Mutations in an 82-residue minibinder against a rhodanese-like domain, and how each was predicted to fare

The target is a rhodanese-like domain-containing protein from Alphaproteobacteria, possibly one domain of a longer chain: MAKGYKHLLAEAEAVIKSVTSDEMAVQFQNDSVVMVDIRDPRELEREGMIPDAFHAPRGMLEFWIDPESPYHKPRFSEAKTYVFYCASGWRSLLAAKVAQEMGLDARSLLGGFNEWKKAGNPVAERAVRGG
The binder is a small helical protein, and this was the starting design: QKYKEPVDYFIENGEFEDAVLFALVLFEEGDDAEAREVLKYLFKNVKTKEQKKEVRQLVRMYFSEKELEAIFENLAEFEAEQ

Co-folded model of the target and the binder:
Amino acid sequence: MAKGYKHLLAEAEAVIKSVTSDEMAVQFQNDSVVMVDIRDPRELEREGMIPDAFHAPRGMLEFWIDPESPYHKPRFSEAKTYVFYCASGWRSLLAAKVAQEMGLDARSLLGGFNEWKKAGNPVAERAVRGG
Amino acid sequence: QKYKEPVDYFIENGEFEDAVLFALVLFEEGDDAEAREVLKYLFKNVKTKEQKKEVRQLVRMYFSEKELEAIFENLAEFEAEQ
């Protein structure tokens, strides 16, 4: 029987540690942490991002994590905690579970970028390529 | 070409939005030639008129006309071919 999204989220919540915006506001630029923005590039253009976050759009993620992939990003080979975020926290919870299965110390940002902004935390503008 | 395996995966699973976003990310990283080749490969390898229509709509959703003009030497000719 096929699982619905609620079942998948419940499975992820059982194995992934979520962290709050308040917790990450004091830690997000710590050298032991990488904030990972999995939103698409147009979301970043419209709304900005967490300062210094590594942008890894959800559709690229597995190809960027896997060291055997020709698209592997060295950022994912560091011995750090990877805190994944999206707009609301749902996509990033599922993504963090995949990342953990691939060997990362992965967490998810509870409430996502929306709660980060509502809490008054810093927001950086994404550099626009080509115009 | 290193994009073929990921893009074939997306096509085989009906995940055309991810395939288009794959091209957009390449373009955003400054790899205009690879982004162009991914889009051309995608249009060549989706099989049905419905899938081609879906891909065309997705490309228009994620790429501006100005960005497509930067990617394709002759945008009107590319669009006529699709």

Every structure here, and every effect on binding, came out of a structure prediction model and its scoring of the interface; nothing was measured at the bench.

The site on the target is a mostly nonpolar surface edged with charge. Met60, Phe63 and Trp64 sit in helices, with Pro41, Pro57, Pro70 and Tyr71 close by. Around them lie the basic residues Arg42, Lys73, Arg126 and Arg129, and the acidic Asp40. In the starting design, binder helices 1 and 2 covered the greasy part with Pro6, Phe10, Phe22, Leu24 and Val25. Binder Glu28, Glu29, Asp32 and Glu67 formed salt bridges with the basic residues. Each design below was built on the incumbent, meaning the best design so far.

The first design carried two mutations, Phe22 to Met and Glu67 to Ser. It was predicted to bind worse, so the starting design remained the incumbent. Phe22, in helix 2, had packed against the target's Met60 and Tyr71, while Glu67, in helix 5, had paired with Arg42. Neither new side chain was placed reliably. Serine has no charge to offer Arg42, which may be part of the loss, but the two mutations can't be separated.

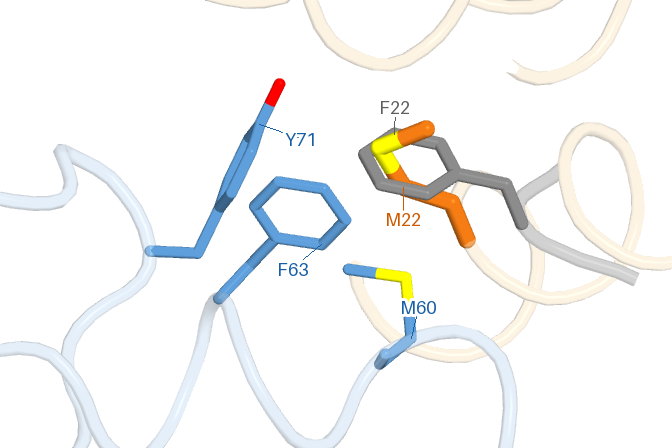
Close-up of Phe22 to Met, with the old side chain in gray, the new one in orange and target residues Met60, Phe63 and Tyr71 in blue. Here and below, any dashes link polar atoms that lie close in one sampled model; only those that persist from model to model count as bonds in the text.

Next came Tyr3 to Phe alone, in helix 1. Predicted binding was essentially unchanged, and the incumbent stayed. Residue 3 held target Tyr71 through a hydrogen bond from its own backbone, and Phe3 kept it. That probably explains why losing the side chain's hydroxyl mattered so little.

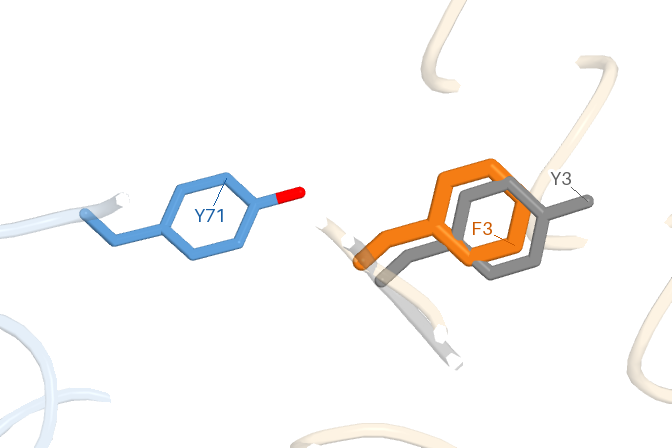
Close-up of Tyr3 to Phe beside target Tyr71.

Another single mutation followed, Leu24 to Trp in helix 2. Predicted affinity fell, and the incumbent was retained. Leu24 had packed on the target's Pro41 and Arg42, whereas the model found no dependable position for Trp24. Tryptophan is much larger than leucine, so a lack of room is a reasonable inference.

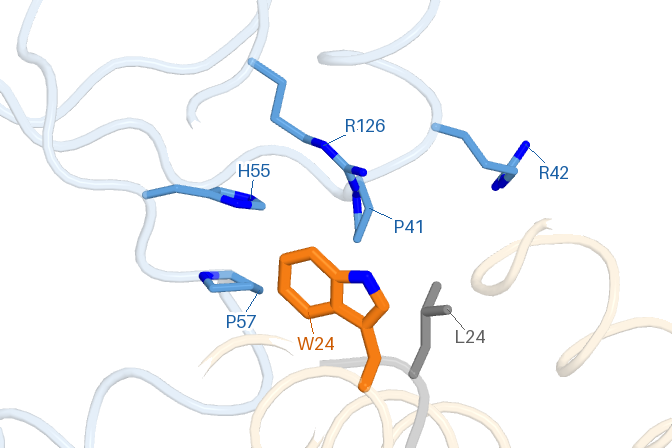
Close-up of Leu24 to Trp, with target residues Pro41, Arg42, His55, Pro57 and Arg126.

One design combined Pro6 to Val, Val25 to Ile and Arg60 to Phe. Predicted binding was about the same, so nothing was carried forward. Pro6 had packed on target Phe63 and Tyr71, and Val25 on Pro57, Met60 and Trp64; Arg60 had no lasting contact. The new side chains weren't placed with confidence, but the swaps at 6 and 25 kept nonpolar groups facing a nonpolar surface, which may be why little changed overall.

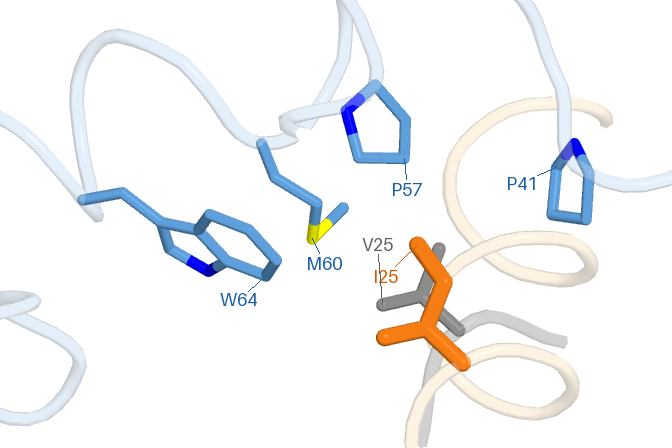
Close-up of Val25 to Ile, with target residues Pro41, Pro57, Met60 and Trp64.

Val25 to Pro, Leu26 to Phe and Glu67 to Ile were then tried together. This design was predicted to destabilize the complex, and the incumbent held. Val25 had the packing described above, Leu26 only grazed target Tyr71, and Glu67 had its salt bridge with Arg42. None of the replacements had a trustworthy position. Proline fits poorly inside a helix, a likely contributor, though the trio doesn't isolate it.

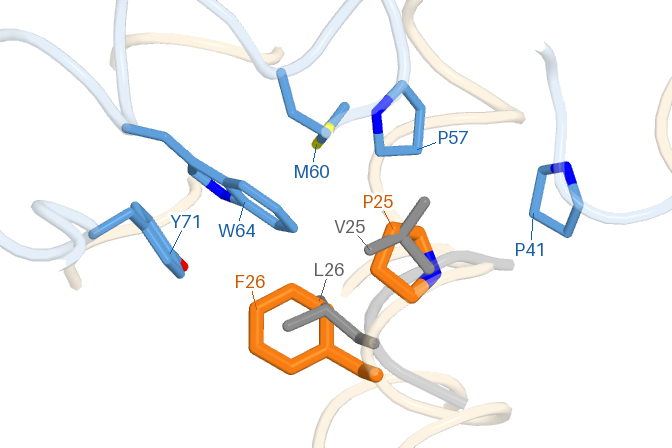
Close-up of Val25 to Pro and Leu26 to Phe, the variant laid onto the earlier design's pose, with target residues Pro41, Pro57, Met60, Trp64 and Tyr71.

Leu21 to Ile was made alone, in helix 2. Predicted affinity rose by a large margin, and this design became the incumbent. Leu21 had only brushed target Asp40 and Met60; Ile21 packed on Pro41 and Pro57. Elsewhere, binder Tyr9 now packed on Phe63 and Asp18 on Gly59. The two side chains are equally greasy and equal in size, so the gain probably reflects isoleucine's different shape.

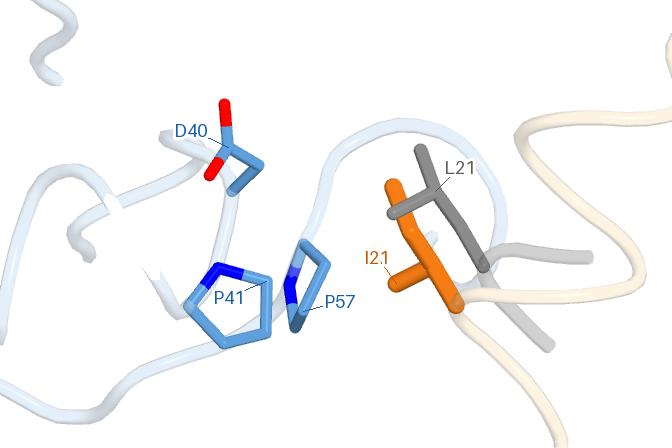
Close-up of Leu21 to Ile, with target residues Asp40, Pro41 and Pro57.

On that background, Tyr3 to Phe returned, paired with Glu17 to Asp. The pair was predicted to bind better and was carried forward. Phe3 again kept its backbone hydrogen bond to target Tyr71, and residue 17 had no steady contact before or after. The visible change was elsewhere: binder Tyr62 gained a hydrogen bond to Asp40. The contacts don't show how either mutation brought that about.

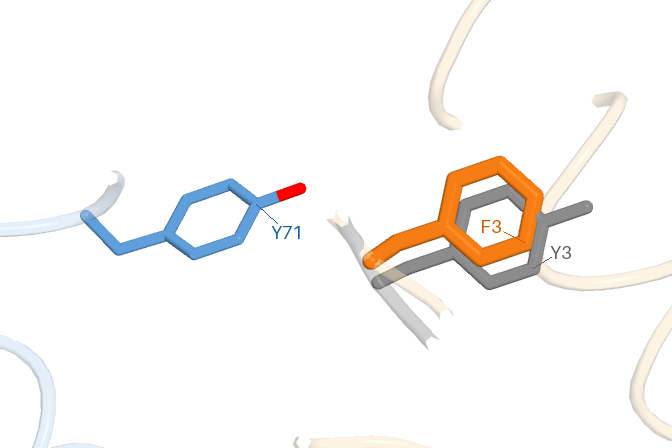
Close-up of Tyr3 to Phe beside target Tyr71, in the later background.

Phe10 to Ile, Leu24 to Met and Asp32 to Asn came as a set. Predicted affinity dropped sharply, and the incumbent stayed. Phe10 had packed on target Gly59, Met60 and Phe63, Leu24 on Pro41, and Asp32 had a salt bridge with Arg129. All three replacements lacked a reliable position. Asparagine is neutral and can't replace that salt bridge, which may account for some of the drop.

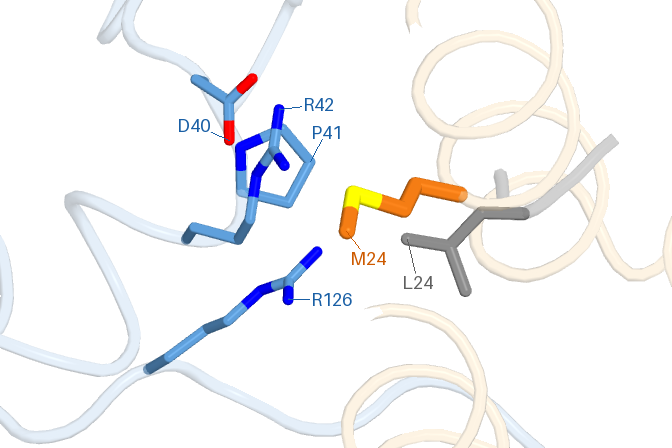
Close-up of Leu24 to Met, with target residues Asp40, Pro41, Arg42 and Arg126.

Asp18 to Thr was joined with Glu28 to Gln, both in helix 2. The pair was predicted to bind much worse and was dropped. Thr18 still packed on target Gly59. Gln28 packed on Pro41 and hydrogen-bonded to Glu45, but the salt bridge from Glu28 to Arg126 was gone, as expected for a neutral side chain. Tyr62 also lost its hydrogen bond to Asp40, and Ile21 its packing on Pro57.

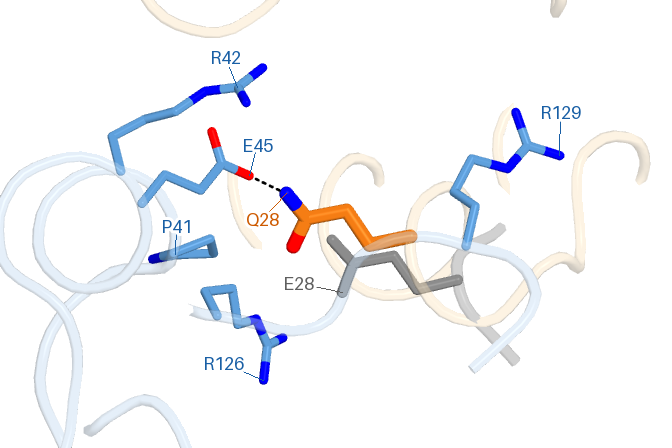
Close-up of Glu28 to Gln, with target residues Pro41, Arg42, Glu45, Arg126 and Arg129.

Lys2 to Pro, Glu15 to Arg and Val25 to Met were tested together. Predicted binding was improved, and all three were kept. Pro2 held the packing on target Pro70 and Tyr71 that Lys2 had made. Arg15 only skimmed Gly59. Met25 packed on Pro57 as well as Trp64, where Val25 had touched only Trp64. The longer methionine plausibly reached more of the surface, but the credit belongs to the set.

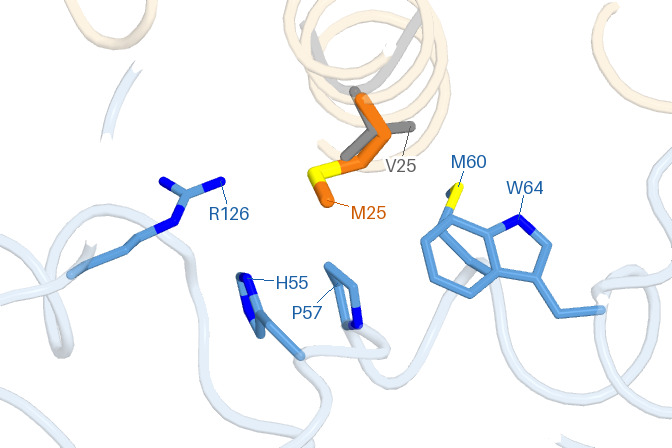
Close-up of Val25 to Met, with target residues His55, Pro57, Met60, Trp64 and Arg126.

Then came Phe10 to Val, Phe22 to Tyr and Glu34 to Asp. The predicted effect was strongly destabilizing, and the incumbent was unchanged. Phe10 had packed on target Met60 and Phe63, Phe22 on Met60 and Tyr71, and Glu34 had hydrogen-bonded to Tyr71. None of those contacts could be confirmed for the new residues. Valine is smaller than phenylalanine and would cover less, one possible factor among three.

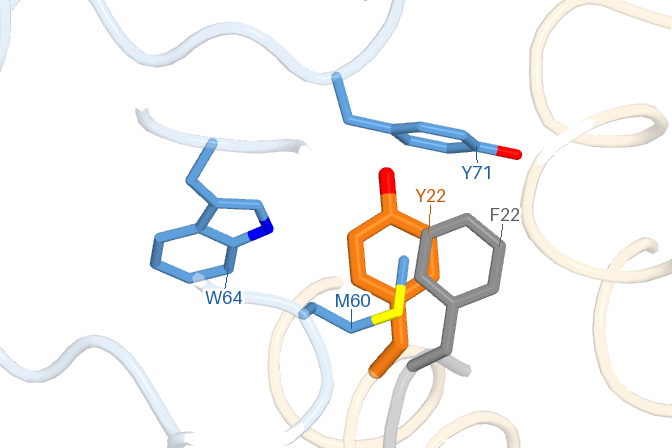
Close-up of Phe22 to Tyr, with target residues Met60, Trp64 and Tyr71.

Pro6 to Leu, Phe10 to Lys and Tyr62 to Pro went in together. Predicted affinity fell heavily, and the design was set aside. Leu6 kept the packing on target Phe63 and Tyr71. Lys10 hydrogen-bonded to the backbone of Gly59 but gave up Phe10's packing on Met60 and Phe63, and Pro62 lost every steady contact Tyr62 had made. A charged lysine is likely a poor trade for an aromatic ring on a greasy surface.

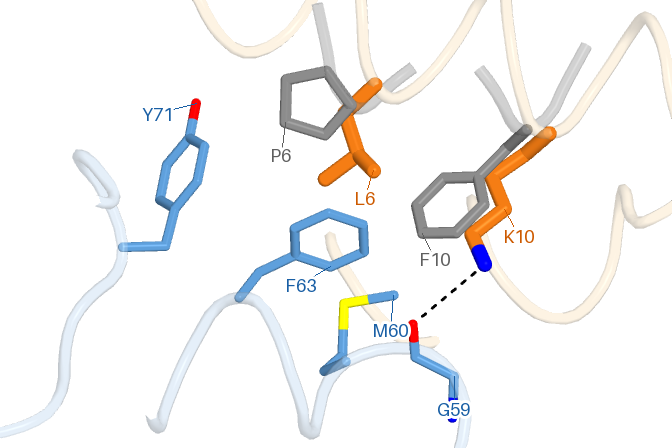
Close-up of Pro6 to Leu and Phe10 to Lys, with target residues Gly59, Met60, Phe63 and Tyr71.

Pro2 to Leu, Phe22 to Val and Tyr62 to His made up another design. It was predicted to bind far worse, so the incumbent stood. Leu2 made a backbone hydrogen bond to target Tyr71 in place of Pro2's packing. Val22 kept Met60 but not Tyr71, perhaps because it is smaller. His62 kept only a backbone hydrogen bond to Arg42, and the salt bridge from Glu29 to Lys73 disappeared.

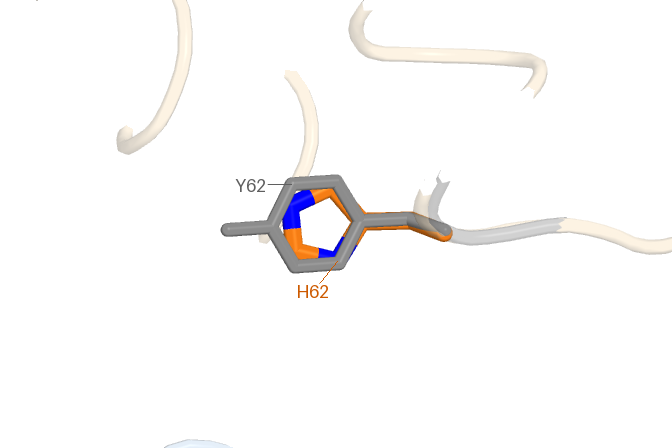
Close-up of Tyr62 to His, the old binder laid onto the new pose, with no target residue near enough to be drawn.

Glu12 to Asp, Leu58 to Phe and Met61 to Gly were combined next. Predicted binding was more or less unchanged, and the incumbent was kept. Residues 12 and 58 had no steady target contact either way. Met61 had packed on target Arg42, which Gly61, with no side chain, hardly met. Ile21 picked up packing on Met60, which may have offset that loss.

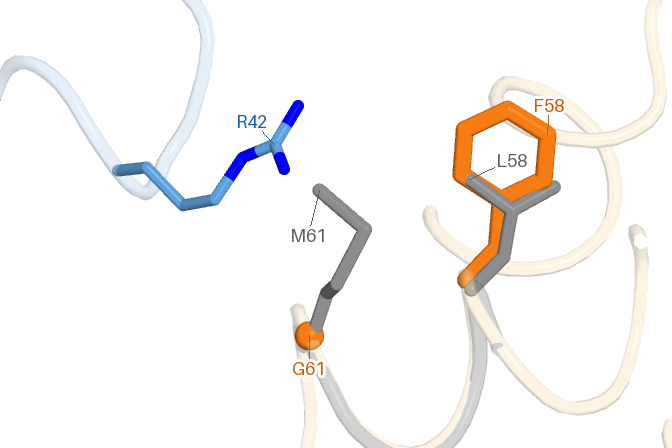
Close-up of Met61 to Gly and Leu58 to Phe, with target residue Arg42.

Asp18 to Met, Ile21 to Asn and Tyr62 to Asn formed the following design. Predicted affinity was greatly reduced, and none was kept. Asp18 had made only light contact. Ile21 had packed on target Pro41 and Pro57, and Tyr62 had packed on Asp40, Pro41 and Arg42 while hydrogen-bonding to Asp40. The new residues had no dependable placement. Putting polar asparagine where isoleucine met two prolines probably hurt.

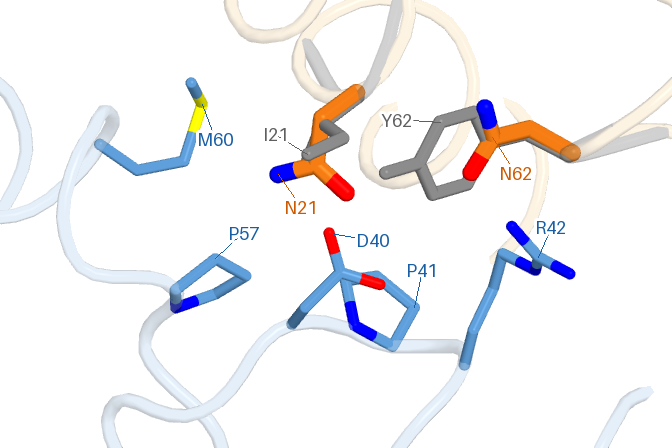
Close-up of Tyr62 to Asn and Ile21 to Asn, the variant laid onto the earlier design's pose, with target residues Asp40, Pro41, Arg42, Pro57 and Met60.

Lys52 to Arg, Met61 to Gly and Glu67 to Ala were also tried as a trio. The complex was predicted to be about as stable as before, and the incumbent remained. Residues 52 and 67 had no steady contact in this background, so there was little to lose there. Gly61 again nearly lost touch with target Arg42, while Glu28 gained a hydrogen bond to the backbone of Arg129.

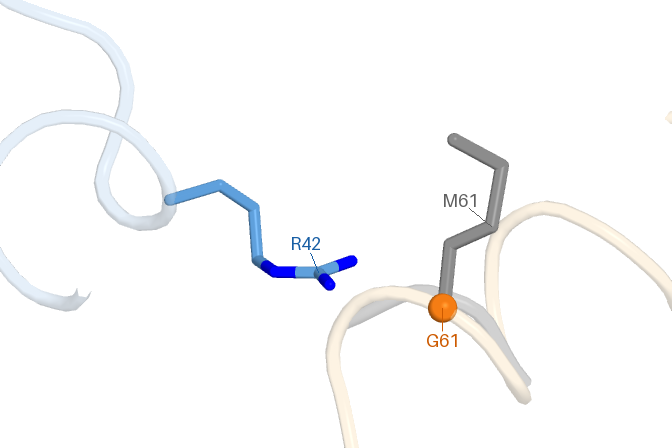
Close-up of Met61 to Gly, with target residue Arg42.

The best design overall was therefore the one completed by Lys2 to Pro, Glu15 to Arg and Val25 to Met, on top of Leu21 to Ile, Tyr3 to Phe and Glu17 to Asp. It is predicted to bind far better than the start: QPFKEPVDYFIENGRFDDAVIFALMLFEEGDDAEAREVLKYLFKNVKTKEQKKEVRQLVRMYFSEKELEAIFENLAEFEAEQ

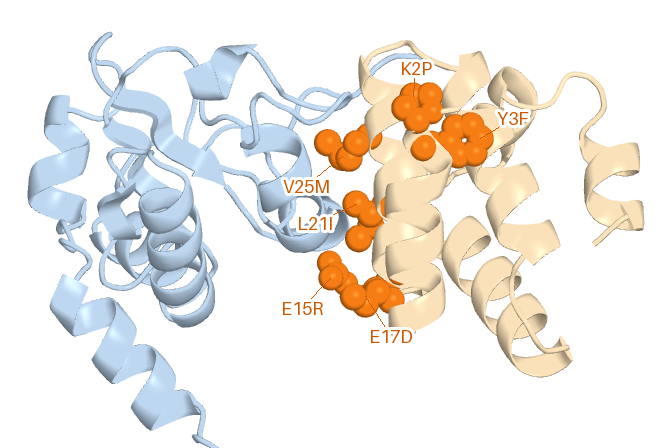
The whole final complex, with the target in pale blue, the binder in pale orange and the side chains that differ from the start as orange spheres.

What do the predictions favor against this target? Mainly a nonpolar face on helices 1 and 2. Position 21 is the clearest case: isoleucine beat leucine on its own, and asparagine appeared only in a much weaker set. Position 24 favors leucine, since tryptophan alone did worse and methionine fell within a losing trio. Phenylalanine looks best at 10 and 22, where every replacement came in a losing design, though always with company. Position 25 tolerated isoleucine and accepted methionine in an improved set; proline there is best avoided. Positions 2 and 6 suit compact nonpolar residues such as proline, on less certain evidence.

Around that face, keep acids opposite the target's basic residues: Glu28 for Arg126, Glu29 for Lys73 and Asp32 for Arg129. Neutral swaps at 28 and 32 occurred only in much weaker combinations. Keep Glu34 and Tyr62 too, as proline, histidine and asparagine at 62 all featured in large losses. Position 3 works through its backbone, so tyrosine or phenylalanine will do. Position 61 accepted glycine twice, and positions without steady contact, such as 12, 52 and 58, look free to vary.